# Nanobody variants against a Proteiniborus ethanoligenes ABC transporter

Target, an ABC transporter sequence from Proteiniborus ethanoligenes: MRQDAILFEDTLRNNITMYQDVPDEKVISILSKVGLDSYANHDSLDMLILEGGTNLSGGEKRRVTLARSCLYS

Starting nanobody, numbered sequentially along the chain: QVQLVESGGGLVQPGGSLRLSCAASGFTISNKLMGWYRQAPGKQRELVARFFNGRATRYADSVKGRFTISGDNAKNTVYLQMNSLKPEDTAVYYCNAIDLDLALGIILGSYWGQGTQVTVSS

This is the structural model for those sequences.
Amino acid sequence: MRQDAILFEDTLRNNITMYQDVPDEKVISILSKVGLDSYANHDSLDMLILEGGTNLSGGEKRRVTLARSCLYS
Amino acid sequence: QVQLVESGGGLVQPGGSLRLSCAASGFTISNKLMGWYRQAPGKQRELVARFFNGRATRYADSVKGRFTISGDNAKNTVYLQMNSLKPEDTAVYYCNAIDLDLALGIILGSYWGQGTQVTVSS
């Protein structure tokens, strides 16, 4: 079981930054790096993630959690 | 062990108010992502309000202006003040805590209380 697979009901931005003050441009850059190019824009950062990421594919969920790890590594 | 215990639910008439409490033990709430969710019969659990670092960070559209989330670090407790209650607010209300590790960039865990019933009915 992956420890970083948890997504919570909030924006895409907050799921990646975990409420830290990170410039949007850096979040967008990381989204591109992890293969989420369609979300790598300012408008998508405010997209709502449903609890557990139920409105995302399994691949998208994995890449969002990867973006989180890339940001803080 | 981490434990979240909700209290303050009950039966109230439309237009009434209730204050829910979520007492935490086994960790401190001050650096956790705290939240209230609710689940009505036959519906999915939905976020009501979220609290982090001393501030409310999100409210569901259906409760904005009526509900207020707050915390008391000294009592290790999170509250939900519910005003102007409506029949559609009837649900089991759950406290949630998400344990963040910002140094590692991961979520260590997500913890839930047992829930407290809120019923809004004439």

All structures and binding outcomes described here are computational predictions, not measurements.

## L104V and S110K

Both swaps lie in the binder's CDR3, where Leu104 grazes target Tyr72 and Ser110 grazes target Ile6. The variant scores above the starting design and becomes the incumbent. Val104 remains marginal, while Lys110 packs against Ile6, hydrogen-bonds to the target's Leu7 backbone and forms a salt bridge with its Glu51. The long, positive lysine is the likelier contributor, although neither swap is tested alone.

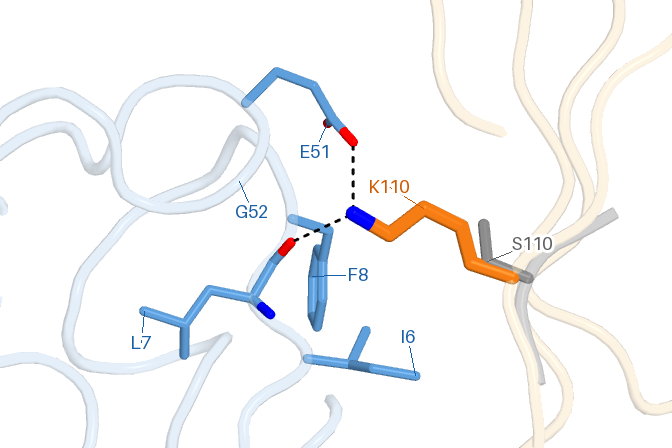
S110K beside target Ile6, Leu7, Phe8, Glu51 and Gly52, with the old side chain gray, the new one orange and target residues blue. Dashes in these pictures mark polar contacts in a single prediction; some don't hold up in repeat predictions, and the text doesn't count them.

## R50K

Arg50 in CDR2 engages the target through a hydrogen bond to the Glu9 backbone, a salt bridge with Asp10 and packing on Tyr19. With lysine there, predicted affinity is lower. Lys50 only brushes Phe8, Glu9 and Asp10, and binder Tyr37 and Ile107 lose packing elsewhere. Charge alone appears insufficient without arginine's reach and flat, hydrogen-bonding guanidinium group.

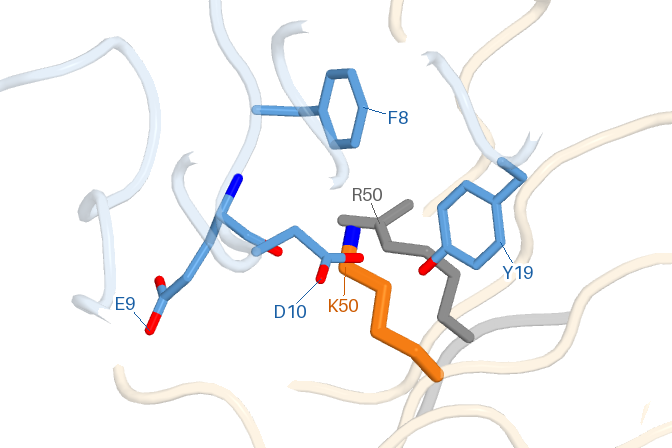
R50K with target Phe8, Glu9, Asp10 and Tyr19.

## L102F

Leu102 in CDR3 rests against target Met18, Gln20 and Tyr72. Computed binding goes down with this swap. Phe102 keeps Met18 and Gln20 but loses Tyr72, suggesting that the rigid ring fits these surroundings less well.

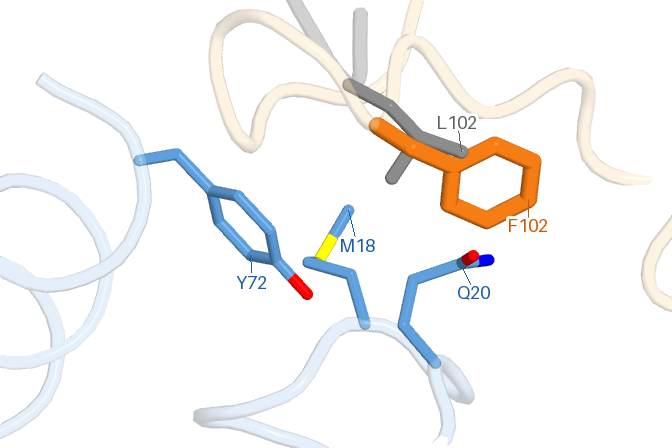
L102F with target Met18, Gln20 and Tyr72.

## F52Y

Phe52 in CDR2 packs on target Tyr19. Adding a hydroxyl leaves predicted affinity about the same, and the incumbent stays. Tyr52 retains the packing and hydrogen-bonds to target Gln20, while binder Arg58 now touches target Asp10. The contacts do not explain why no gain follows.

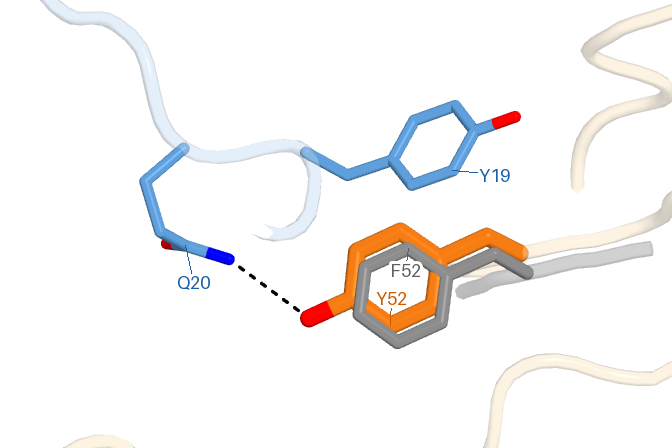
F52Y with target Tyr19 and Gln20.

## L33W and L102F

Leu33 in CDR1 packs on target Phe8 and Tyr19, and Leu102 on target Met18, Gln20 and Tyr72. Enlarging both yields a variant that scores far below the incumbent. No reliable binding pose emerges, so crowding is only a possible explanation.

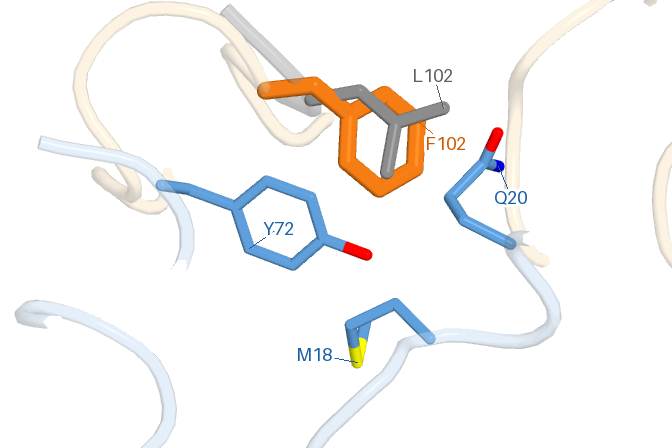
L102F with target Met18, Gln20 and Tyr72.

## L33W

Here the binder's Leu33, against target Phe8 and Tyr19, changes alone. The modelled interaction gets much weaker, again without a dependable pose. Tryptophan is thus enough to cause the loss in this background, perhaps because its indole cannot settle among the existing neighbours.

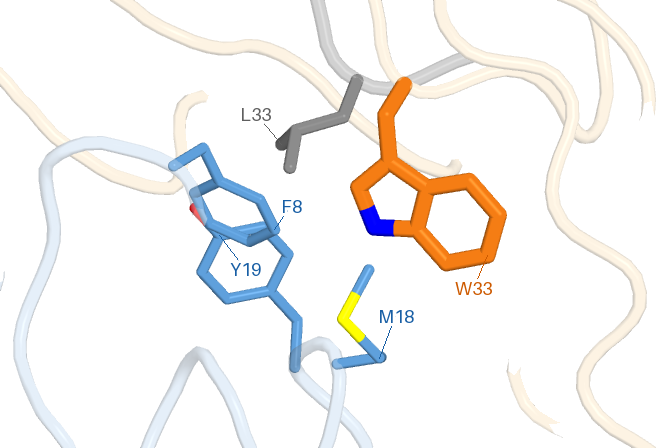
L33W with target Phe8, Met18 and Tyr19.

## L33W, F52Y and L102F

This variant replaces Leu33 and Phe52, which both touch target Tyr19, and Leu102, which spans target Met18, Gln20 and Tyr72. The combination is predicted to destabilize the complex severely. The binder's placement remains uncertain, so Tyr52 evidently does not rescue the other two swaps.

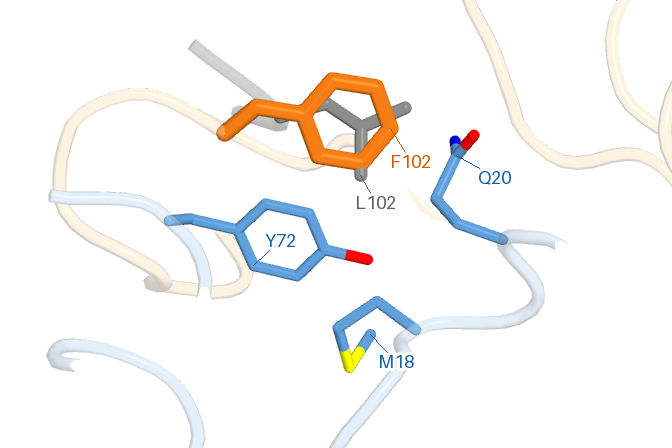
L102F with target Met18, Gln20 and Tyr72.

## L33W, L100F and L102F

The swaps at binder Leu33 and Leu102 now join one at CDR3 Leu100, which packs only on target Met18. Predicted affinity is higher, and all three enter the incumbent.

Trp33 packs on target Met18 and Tyr19 and hydrogen-bonds to the Met18 backbone. Phe100 reaches from Met18 to the target's helical Arg68 and Tyr72, while Phe102 lies against Gln20 and Tyr72. Binder Arg58 also gains a salt bridge with target Asp10. L100F is the only difference from the poorly scoring L33W and L102F pair, so it is decisive in this setting. Its ring may bridge loop and helix in a way that lets the other aromatics fit.

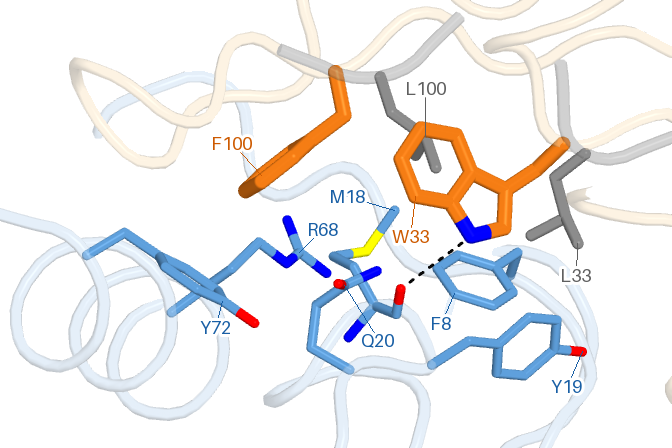
L33W and L100F with target Phe8, Met18, Tyr19, Gln20, Arg68 and Tyr72.

## T57S, G105S and K110N

Thr57 in CDR2 packs on and hydrogen-bonds to target Tyr19, and the Gly105 backbone in CDR3 bonds to target Ser69. Lys110 holds target Ile6, Leu7 and Glu51. Computed binding goes down sharply with the three swaps.

Ser57 preserves the Tyr19 contacts, and Ser105 packs on Ser69 and Tyr72, with a hydrogen bond to the Tyr72 backbone replacing the one to Ser69. The shorter, neutral Asn110 keeps only Ile6, and binder Arg50 and Ile107 also lose contacts. The missing lysine interactions are a plausible cause, though not an isolated one.

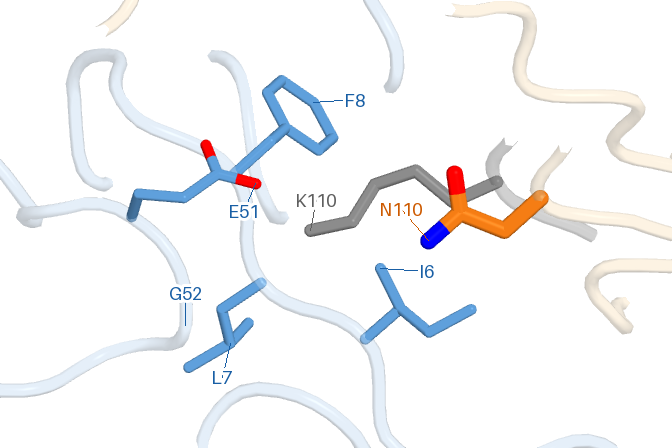
K110N with target Ile6, Leu7, Phe8, Glu51 and Gly52.

## R50Q and F102S

Binder Arg50 engages target Glu9, Asp10 and Tyr19, while Phe102 covers target Gln20 and Tyr72. The variant scores far below the incumbent and has no trustworthy pose. Removing a charge and an aromatic surface could each contribute.

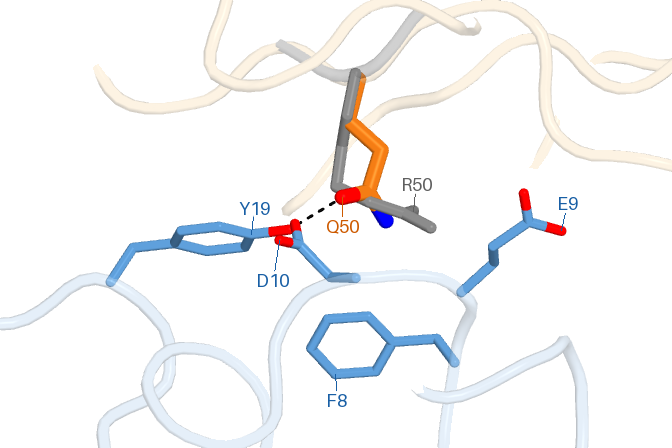
R50Q with target Phe8, Glu9, Asp10 and Tyr19.

## R50L

Leucine replaces the binder arginine that contacts target Glu9, Asp10 and Tyr19. Predicted affinity is much lower, and the model finds no convincing arrangement. Leucine offers neither charge nor side-chain hydrogen bonds, which, together with the lysine result, suggests that this acidic loop needs arginine specifically.

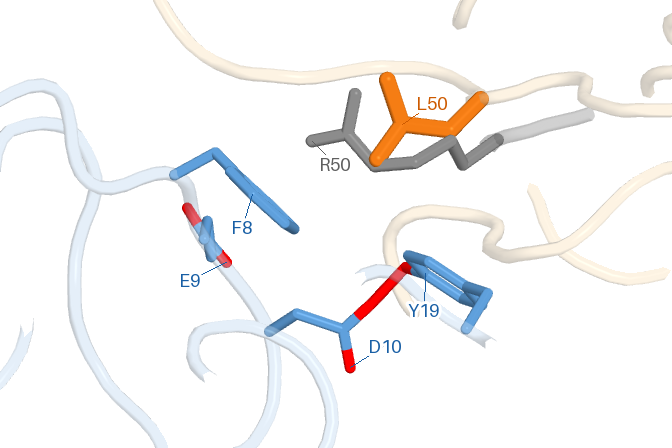
R50L with target Phe8, Glu9, Asp10 and Tyr19.

## F52L and F100W

Binder Phe52 lies on target Tyr19, and Phe100 against target Met18, Arg68 and Tyr72. Shrinking the first and enlarging the second makes the modelled interaction far weaker. Without a reliable pose, lost ring packing at 52 cannot be distinguished from crowding at 100.

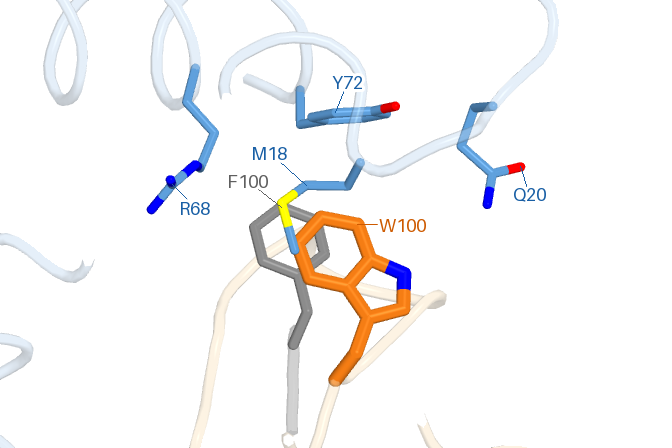
F100W with target Met18, Gln20, Arg68 and Tyr72.

## F52Y with Trp33, Phe100 and Phe102 present

Binder Phe52, still packed on target Tyr19, again becomes tyrosine. This time the swap is predicted to stabilize the complex, and it is carried forward. Tyr52 keeps Tyr19 and hydrogen-bonds to target Gln20 as before, while binder Arg50 gains a hydrogen bond to Tyr19. The added aromatics may position this loop so that the hydroxyl becomes useful.

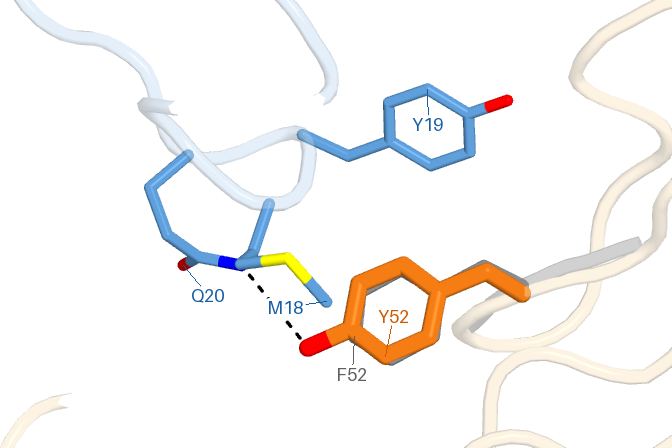
F52Y with target Met18, Tyr19 and Gln20.

## W33F and R58G

Binder Trp33 packs on target Met18 and Tyr19 and bonds to the Met18 backbone, while CDR2 Arg58 pairs with target Asp10. Computed binding goes down when both change. Phe33 keeps the packing but lacks the indole hydrogen-bond donor, and Gly58 makes no stable contact. Binder Arg50 also loses target Phe8, Glu9 and Asp10, so the cost may be spread across several polar interactions.

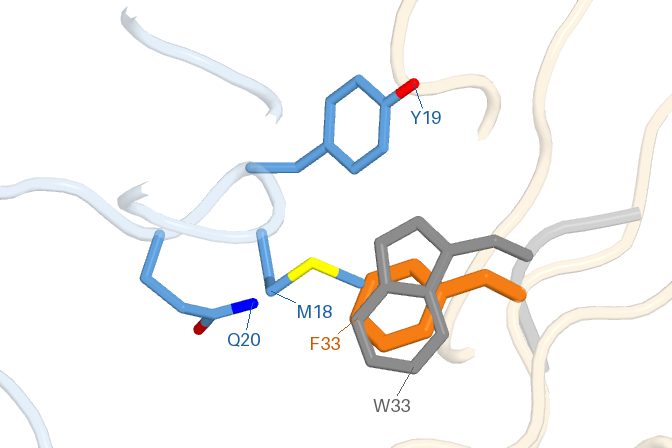
W33F with target Met18, Tyr19 and Gln20.

## L108V

Leu108 in CDR3 has no persistent target contact. The variant scores level with the incumbent and is not adopted. Val108 just grazes target Gln3, consistent with a peripheral position, and the loss of binder Arg50's hydrogen bond to target Tyr19 has no evident cost.

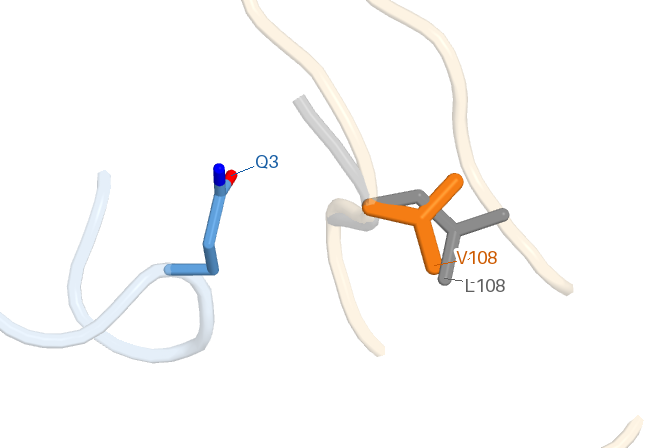
L108V with target Gln3.

## R55K, T57L and F102L

Arg55 in CDR2 makes no stable target contact, Thr57 packs on and bonds to target Tyr19, and Phe102 touches target Gln20 and Tyr72. Together the swaps give a much weaker modelled interaction.

Lys55 stays uninvolved and Leu102 retains both partners, but Leu57 packs on Tyr19 without a hydrogen bond. Binder Arg50 also releases target Phe8, Glu9 and Asp10. Losing the hydroxyl at 57 may unsettle this region, although the swaps cannot be separated.

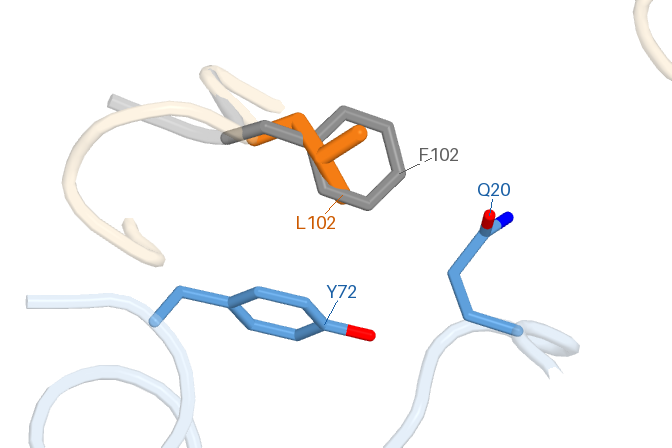
F102L with target Gln20 and Tyr72.

## W33L, F100L and F102G

Binder Trp33, Phe100 and Phe102 together cover target Met18, Tyr19, Gln20, Arg68 and Tyr72. With all three rings removed, predicted affinity is far lower.

The pose shifts: Leu33 packs on target Phe8, Leu100 only skims Ile6, Phe8 and Met18, and Gly102 has no lasting contact. Binder Tyr37 loses packing on target Glu51, and Arg50 loses Tyr19. The aromatic cluster probably helps to orient the whole nanobody.

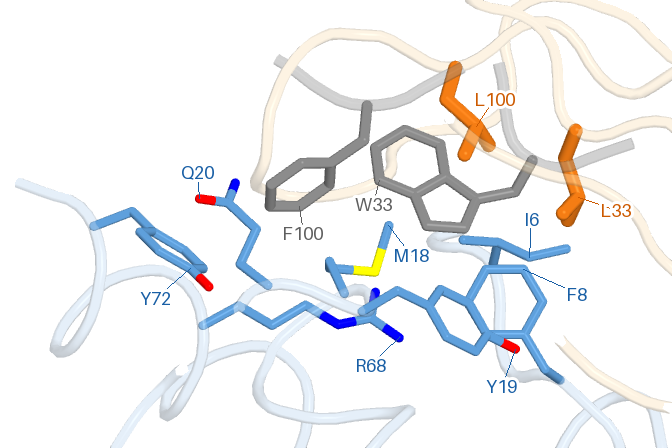
F100L and W33L with target Ile6, Phe8, Met18, Tyr19, Gln20, Arg68 and Tyr72.

## N53K

Asn53 in CDR2 does not engage the target consistently. Computed binding is essentially unchanged, and the incumbent stays. Lys53 is equally detached, so its charge apparently finds no partner.

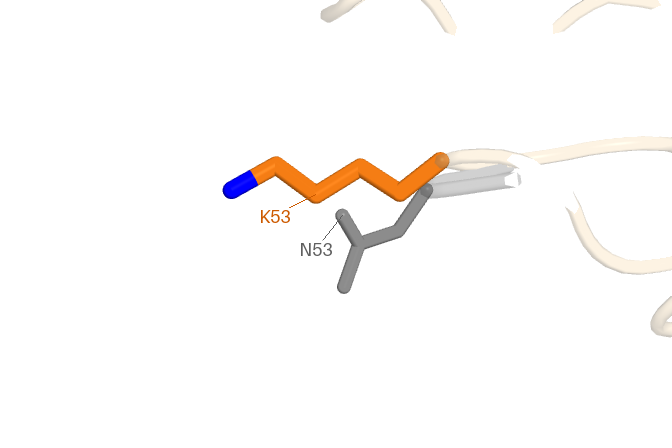
N53K, with no target residue close enough to be drawn.

## The final design and what the target favors

The best design carries L33W, F52Y, L100F, L102F, L104V and S110K. It scores far above the starting nanobody, and its interface is predicted with confidence.

Final sequence: QVQLVESGGGLVQPGGSLRLSCAASGFTISNKWMGWYRQAPGKQRELVARFYNGRATRYADSVKGRFTISGDNAKNTVYLQMNSLKPEDTAVYYCNAIDFDFAVGIILGKYWGQGTQVTVSS

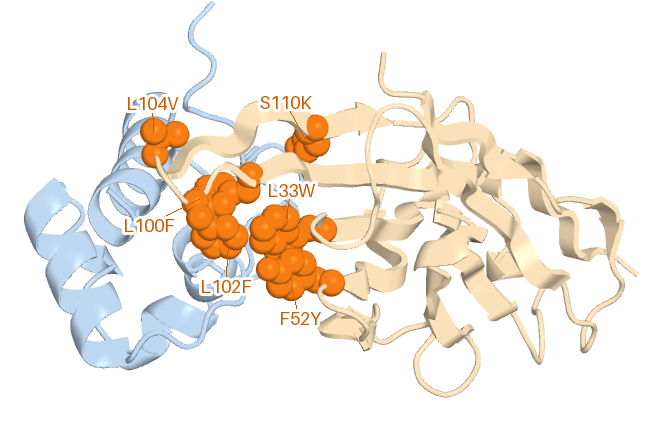
The whole final complex, with the target pale blue, the binder pale orange and side chains that differ from the start as orange spheres.

The predictions favor aromatic packing across the target's Met18 to Gln20 loop and helical Arg68 and Tyr72. Binder Trp33, Phe100 and Phe102 supply it as a set, since tryptophan at 33 and phenylalanine at 102 both score worse without Phe100. With that set present, Tyr52 and Thr57 combine packing on target Tyr19 with hydroxyl bonds to Gln20 and Tyr19, respectively.

The target's acidic residues favor long, positive partners: binder Arg50 and Arg58 at Asp10, and Lys110 at Glu51. Arg50 has the clearest support, as even lysine scores below it. Binder Ile98 and Ile107 cover target Phe8, framework Tyr37 and Trp112 flank target Glu51, and Leu47 meets target Glu9, though none of these is varied.

The predictions argue against replacing Arg50, stripping out the aromatic cluster or adding its bulk piecemeal. More tentatively, they disfavor losing the charges at binder positions 58 and 110 or the hydroxyl at 57. The swaps tried at peripheral positions 53 and 108 make little predicted difference.